User: How does this minibinder sit on its target, a bacterial metallo-beta-lactamase domain-containing protein?

Target: MIAHLTPGHTKGCTTWTTKIRDGKKIYDVVFVGSQSVLDYKFVGQESYPGITSDFERSFALLNHLPCDIFLASHGSFFHFVKKHEGLLRGDANAFIDPDGYKTYLRESEHEFRNKVAQQKTAQK

Starting design: MEIEFDPDIAYEEAEKIEKEEMAYDPEILEEVLNLKMAILLAKAKNTKDLIRFYKFFQKIKRKLQ

Modelled complex:
């Protein structure tokens, strides 16, 4: 398992990657550190020094990670309940969701950029 | 690296953090819980283990809500 520093949501936010075998197939697994964008200050007096650049670098890193199965601290981030129900009904590939990983990152980055833009408009 | 799963250890570490000054820092708590989950997930040999271990850790995490 490999640790990747992906700060922003917290100073120490970390994303973990590993490879997992299922039969003869090897899947890339990403346990993504939260990319939730709370009520942070990004413009002017940052919530912590460097939080804005941290989010930017973290999204750049995360977008380059190979991912077949993504997990997160909250099951809702990757639709765990729906996927698990699918698995129990016989969909062996229910947790293979590279598009869901890309969507999670895209939506999180969009929220980050929106908050930065809003704060730039409101800056004094 | 293989890391053995021990739910009692994961619970004890969470209790220690809550009792220490750092326990009132939600960012440190979140990072510690994610580290413990990553250690557990590293032990998964297949997708079935991965999902089973994830479910188990979510049960532990709910005790902190």
């Amino acid at each position: 398992m490999i640790a990747h520093l992906t700060p922003g949501h917290t100073k120490g936010c970390t994303t973990w990657t590993t490879k997992i075998r299922d039969g003869k197939k090897i899947y890339d697994v990403v346990f993504v550190g939260s990319q939730s964008v709370l009520d942070y200050k990004f413009v002017g007096q940052e919530s912590y020094p460097g939080i804005t650049s941290d989010f930017e670098r973290s999204f750049a890193l995360l977008n380059h990670l190979p991912c077949d199965i993504f997990l997160a601290s909250h099951g809702s981030f990757f639709h765990f309940v729906k996927k698990h129900e699918g698995l129990l009904r016989g969909d062996a590939n229910a947790f293979i969701d590279p598009d869901g990983y890309k969507t999670y990152l895209r939506e999180s980055e969009h929220e980050f950029r929106n908050k930065v833009a809003q704060q730039k408009t409101a800056q004094k | 690296m293989e890391i053995e799963f021990d739910p009692d250890i994961a619970y004890e570490e969470a209790e220690k953090i809550e009792k220490e000054e750092m326990a009132y820092d939600p960012e440190i708590l979140e990072e510690v819980l994610n580290l413990k989950m990553a250690i557990l997930l590293a032990k998964a040999k297949n997708t079935k283990d991965l999902i089973r271990f994830y479910k188990f850790f979510q049960k532990i995490k709910r005790k902190l809500q």

Advisor: Every structure and outcome here is computed, not measured. The binder's second helix lays L35, M37, A38 and L41 against target strands bearing W16 and F31, while its E30 and E31 hydrogen-bond to the target's H9 and T10. On the third helix, T47 meets target D22, L50 rests against target I20, V29 and L71, and I51, Y54 and K55 gather around target F80.

User: What do I51Y and K55V do together in that third helix?

Advisor: The variant is a poorer predicted binder than the start, which stays the running best. Y51 keeps target F95 but trades F80 for L87, and the shorter V55 touches target F80 without reaching H84. Thinner coverage of this patch may be the cost, though either mutation could be responsible.

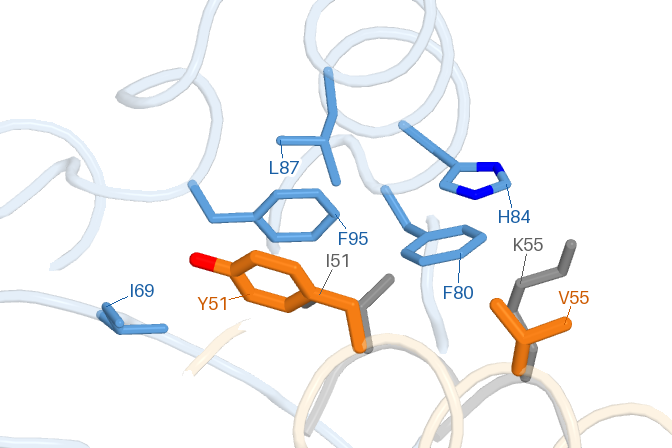
I51Y and K55V near target F80, H84, L87 and F95, with old side chains gray, new ones orange and target residues blue. Dashes in these pictures mark polar contacts in a single prediction; the text goes by what most predictions agree on, which may be fewer bonds.

User: And M1F with L50K?

Advisor: It scores far below the start, with no reliable placement on the target. Binder M1 has no steady contact to lose, whereas L50 sits among target I20, V29 and L71. A charge in that greasy site is the likelier culprit, but it is not tested alone.

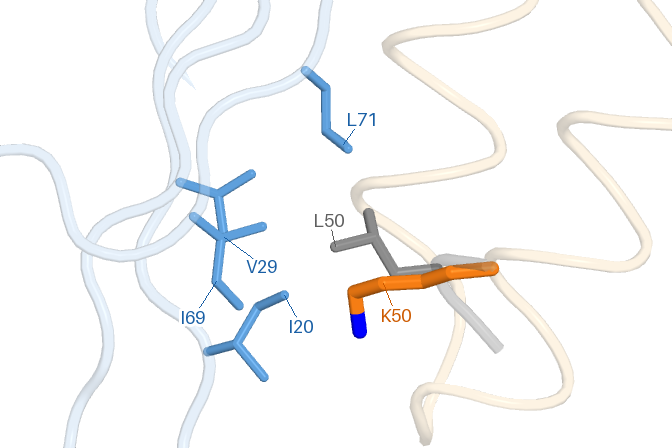
L50K beside target I20, V29, I69 and L71.

User: What about T47I in the third helix?

Advisor: It is predicted to boost binding and becomes the running best. Isoleucine gives up threonine's side-chain hydrogen bond to target D22 but bonds to it through the backbone. It stays against target D22 and Y27 and adds I69, so extra nonpolar contact may help.

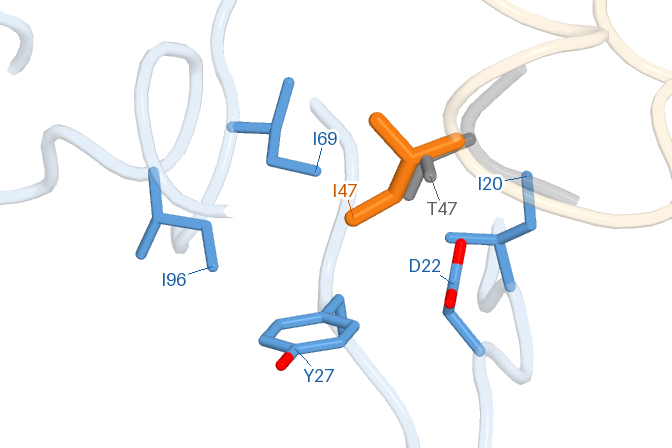
T47I among target I20, D22, Y27 and I69.

User: How does A38L fare in the second helix?

Advisor: It is computed to be strongly unfavorable. Leucine keeps alanine's partners, target W16 and F31, and adds M1, but binder E27 and E31 lose their hold on the target loop at T10 and G12. The extra bulk probably shifts the helix.

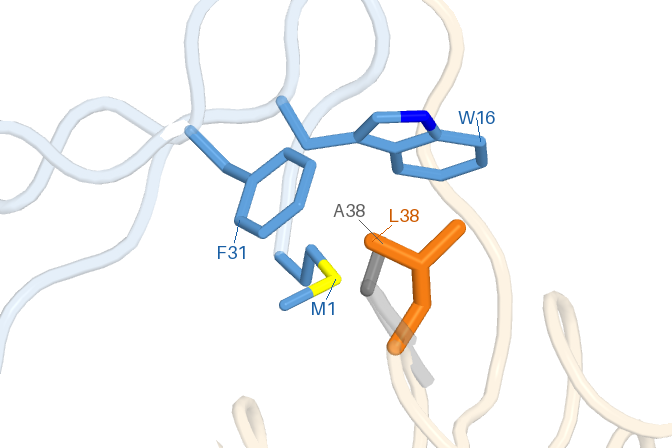
A38L against target M1, W16 and F31.

User: What if L50I is paired with Y54R?

Advisor: That is a far poorer predicted binder, and no dependable pose emerges. In the running best, L50 covers target I20, V29 and L71, and Y54 combines aromatic packing near target F78 and F80 with hydrogen bonds to backbone. Arginine seems a poor substitute for that ring, though the mutations are not separated.

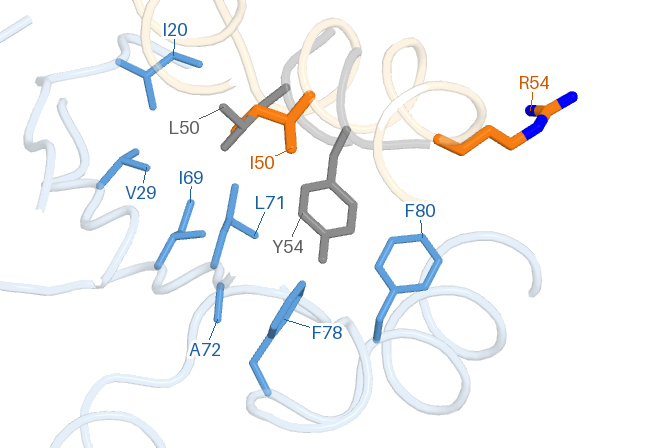
Y54R and L50I laid onto the earlier design's pose, near target I20, V29, L71, F78 and F80.

User: And E18M in the first helix with N34D in the second?

Advisor: The pair scores above the running best and is carried forward. Position 18 has no steady target contact before or after, and D34 lies against target F31 as asparagine does. Binder E30 regains its hydrogen bond to target H9, while the binder's first residues lose some packing. These contacts do not reveal which mutation helps.

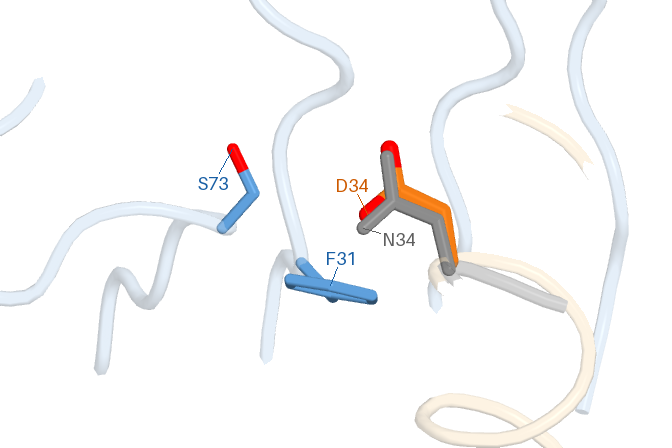
N34D near target F31 and S73.

User: What does M37Q do?

Advisor: It is predicted to be harmless but no improvement, so M37 stays. Glutamine rests on target F31 just as methionine does, suggesting that this position accepts a polar side chain of similar length.

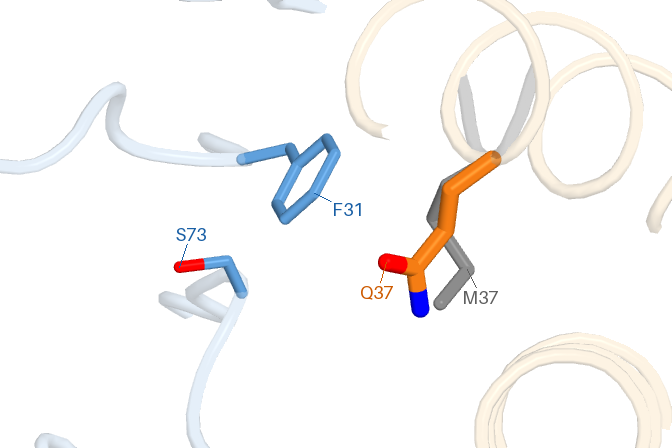
M37Q beside target F31 and S73.

User: How about A38I with Y54V?

Advisor: Together they are predicted to diminish binding sharply. I38 adds target M1 and F31 to W16, while binder E27, E30 and E31 lose contacts with target H9 and T10, echoing A38L. V54 still touches target F78 and F80 but cannot make tyrosine's hydrogen bonds to the backbone of A72 and G75. Both changes may contribute.

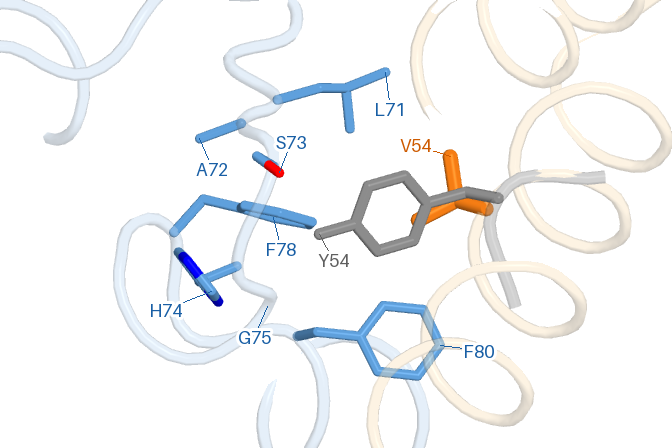
Y54V near target L71, A72, G75, F78 and F80.

User: And A44E, in a loop, with Y54F?

Advisor: This variant scores far below the running best and cannot be placed with confidence. A44 only grazes target I20. Phenylalanine keeps the ring at 54 but lacks the hydroxyl that bonds to target A72 and G75. That loss could matter, as could the new charge at 44.

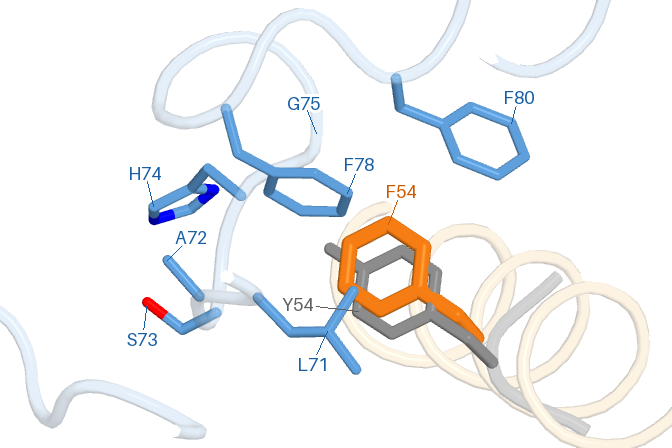
Y54F near target A72, G75, F78 and F80.

User: What happens with M18R and the reversion I47T?

Advisor: The variant scores about level with the running best, which is kept. Neither residue at 18 holds a steady contact. T47 recovers its side-chain hydrogen bond to target D22 and loses I69, perhaps an even trade here.

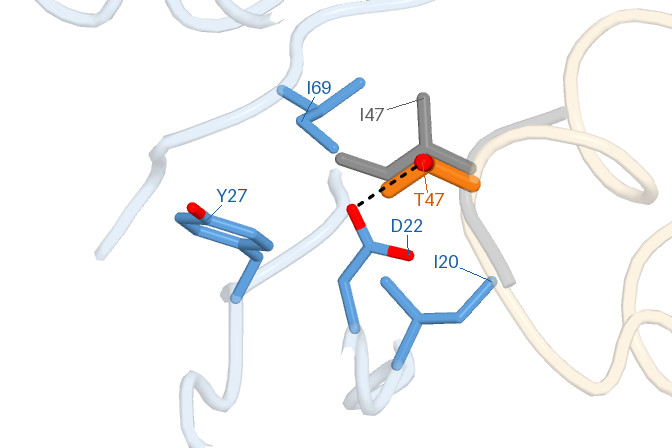
I47T beside target I20, D22, Y27 and I69.

User: What about L41F in the second helix?

Advisor: It is predicted to be very harmful, leaving no trustworthy pose. Leucine lies against target F31, and the larger, more rigid ring probably does not fit that space.

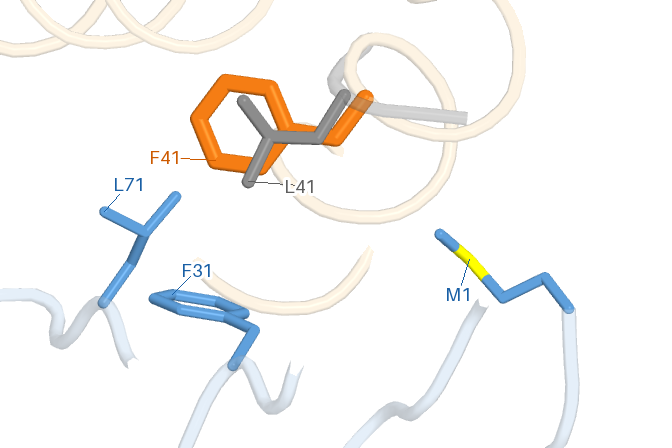
L41F near target M1, F31 and L71.

User: And Q58E in the third helix?

Advisor: Predicted binding hardly changes, and Q58 stays. Glutamine hydrogen-bonds to the backbone of target S73, whereas glutamate merely brushes S73, H74 and G75. Binder D34 gains a hydrogen bond to target S73, which may compensate.

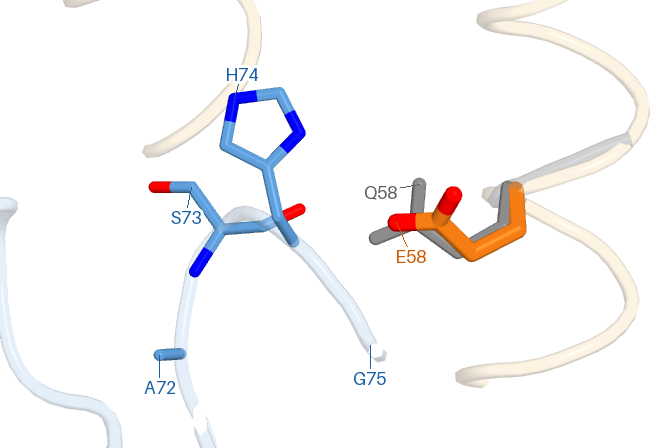
Q58E beside target A72, S73, H74 and G75.

User: How does A38L do now that M18 and D34 are present?

Advisor: It is again a much poorer predicted binder. Leucine extends from target W16 to M1 and F31, but binder E27, E30 and E31 lose contacts with target T10, H9 and G12. Binder E30 bonds to target S73 instead, consistent with a displaced helix.

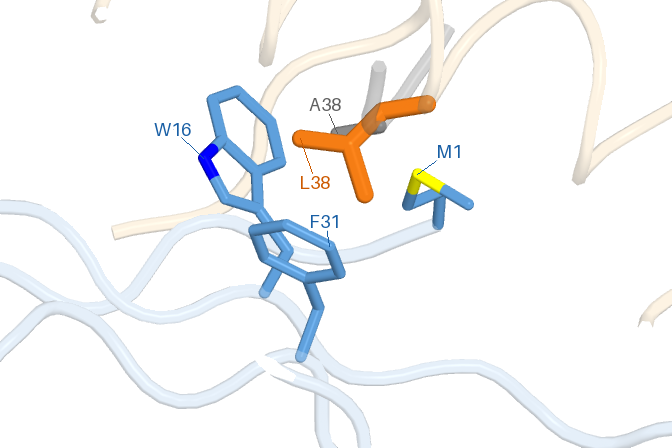
A38L among target M1, W16 and F31.

User: What about I28N, in the loop before the second helix?

Advisor: It is computed to be strongly favorable and becomes the running best. Isoleucine has no steady contact, and asparagine only skims target T10. Farther away, binder M1 gains a backbone hydrogen bond with target L5, and binder E2 settles against target I2 and H4, although binder E27 and E31 lose contacts with target T10 and C13. Asparagine may favor a loop shape that seats the binder's first strand, but its own contacts do not explain the gain.

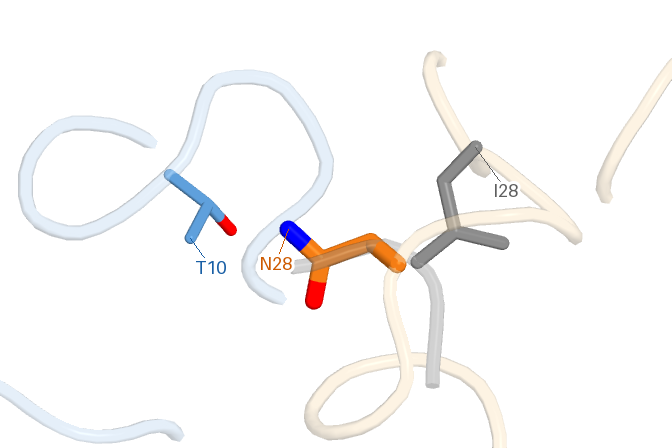
I28N near target T10.

User: And I47T on its own?

Advisor: It is predicted to be harmless, with no gain, so I47 remains. Threonine bonds to target D22 through both side chain and backbone but loses Y27 and I69. Binder L50 picks up target I69, which may be why isoleucine's earlier advantage does not show here.

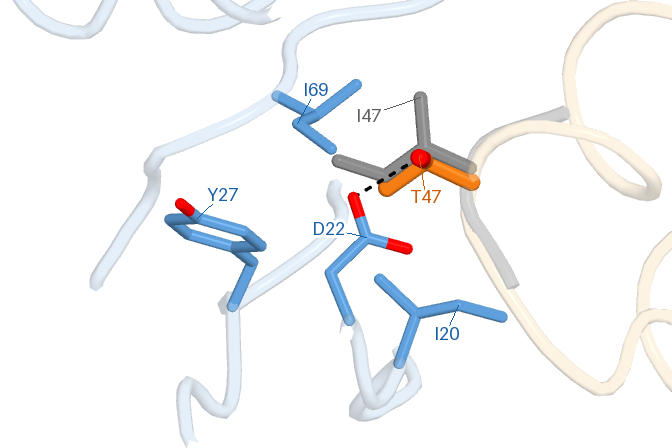
I47T near target I20, D22, Y27 and I69.

User: What do I47L and L50I do together?

Advisor: They score about the same as the running best and are not adopted. L47 leaves target D22, Y27 and I69 for F95, while I50 keeps target I20 and L71 but loses V29. Binder K45 gains a backbone hydrogen bond with target R21. Isoleucine is thus tolerable at 50 here, which casts more suspicion on Y54R in the earlier pair.

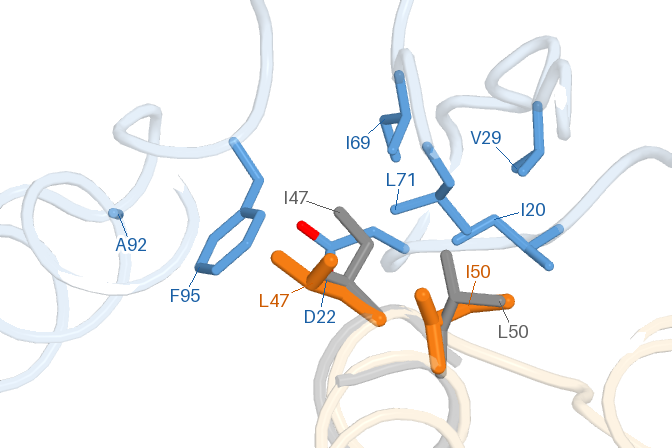
I47L and L50I among target I20, D22, V29, L71 and F95.

User: What about E2D in the binder's first strand?

Advisor: It is computed to be neutral, and E2 is kept. The shorter acid touches the same target residues, I2 and H4, so length seems to matter little.

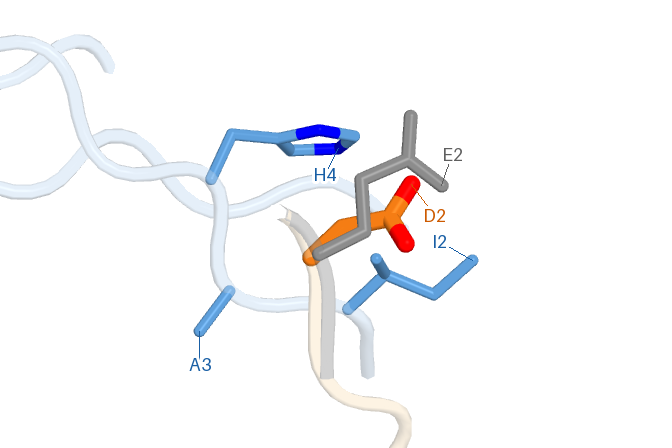
E2D beside target I2, A3 and H4.

User: And I3F with A42S?

Advisor: The variant is neither a better nor a poorer predicted binder, so the running best stands. F3 keeps the backbone-to-backbone hydrogen bond with target A3, which needs no particular side chain. S42, still small, touches target M1 as alanine does.

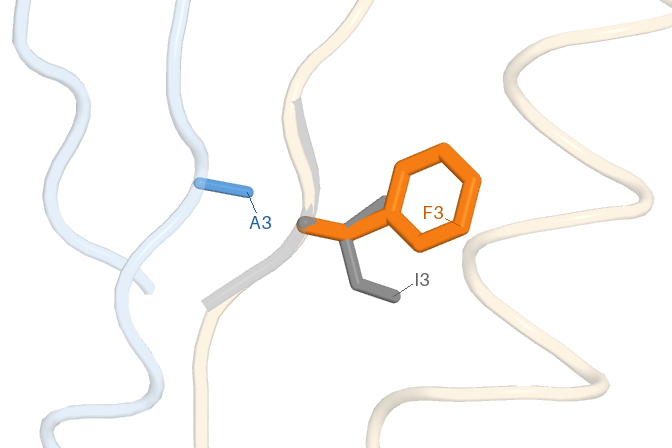
I3F beside target A3.

User: How does F5K in that strand fare with N46F in a loop?

Advisor: The combination is predicted to diminish binding greatly. F5 pairs its backbone with target M1 and lies against target A3 and W16, but K5 holds no steady contact. Binder M1 loses its bond to target L5 and moves to target A3 and W16, suggesting that the strand slips. Position 46 only brushes target I20 and R21 either way, so F5K is the likelier cause, though it is not isolated.

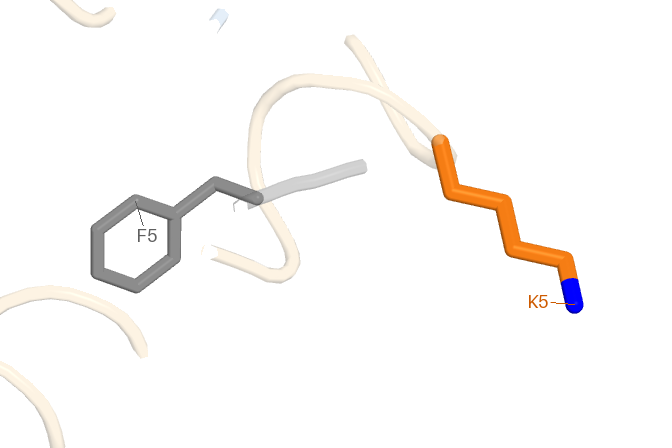
F5K with the old binder laid onto the new pose, where no target residue is close enough to be drawn.

User: Which design is best overall, and what does this target want from a binder?

Advisor: The best carries E18M, I28N, N34D and T47I. It is a far better predicted binder than the start, with a confidently modelled interface.

Final design: MEIEFDPDIAYEEAEKIMKEEMAYDPENLEEVLDLKMAILLAKAKNIKDLIRFYKFFQKIKRKLQ

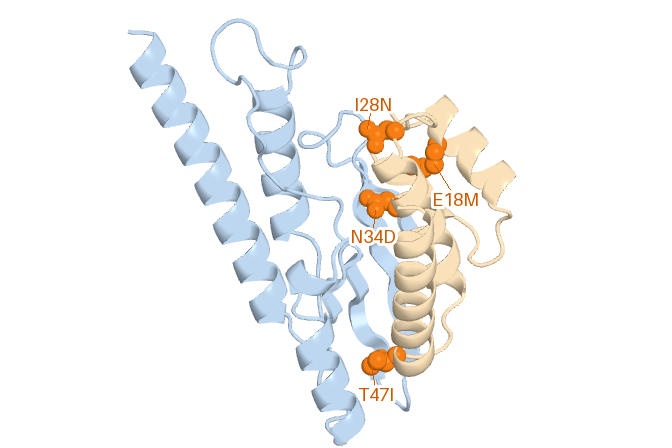
The whole final complex, with the target pale blue, the binder pale orange and side chains that differ from the start as orange spheres.

The predictions favor a binder strand paired with target M1 to L5, with a nonpolar side chain such as F5 against target A3 and W16. In this design, binder M18 also reaches target A3, T14 and W16. Asparagine is favored at loop position 28, apparently for an indirect reason.

In the second helix, they favor a small A38 and leucine at 41 over the target's W16 and F31 surface, with E30 and E31 hydrogen-bonding to target H9 and T10. In the third, they favor an aliphatic residue at 50 against target I20 and L71, and keeping I51 and K55 on target F80. Tyrosine at 54 offers a ring for target F78 and F80 and a hydroxyl for nearby backbone. Every variant replacing it scores far lower, though each carries another mutation.

Binder positions 2, 3, 37, 42, 47 and 58 tolerate the substitutions tried. The predictions argue against added bulk at 38 or 41 and, less directly, against charge at 5 or 50 and the loss of Y54.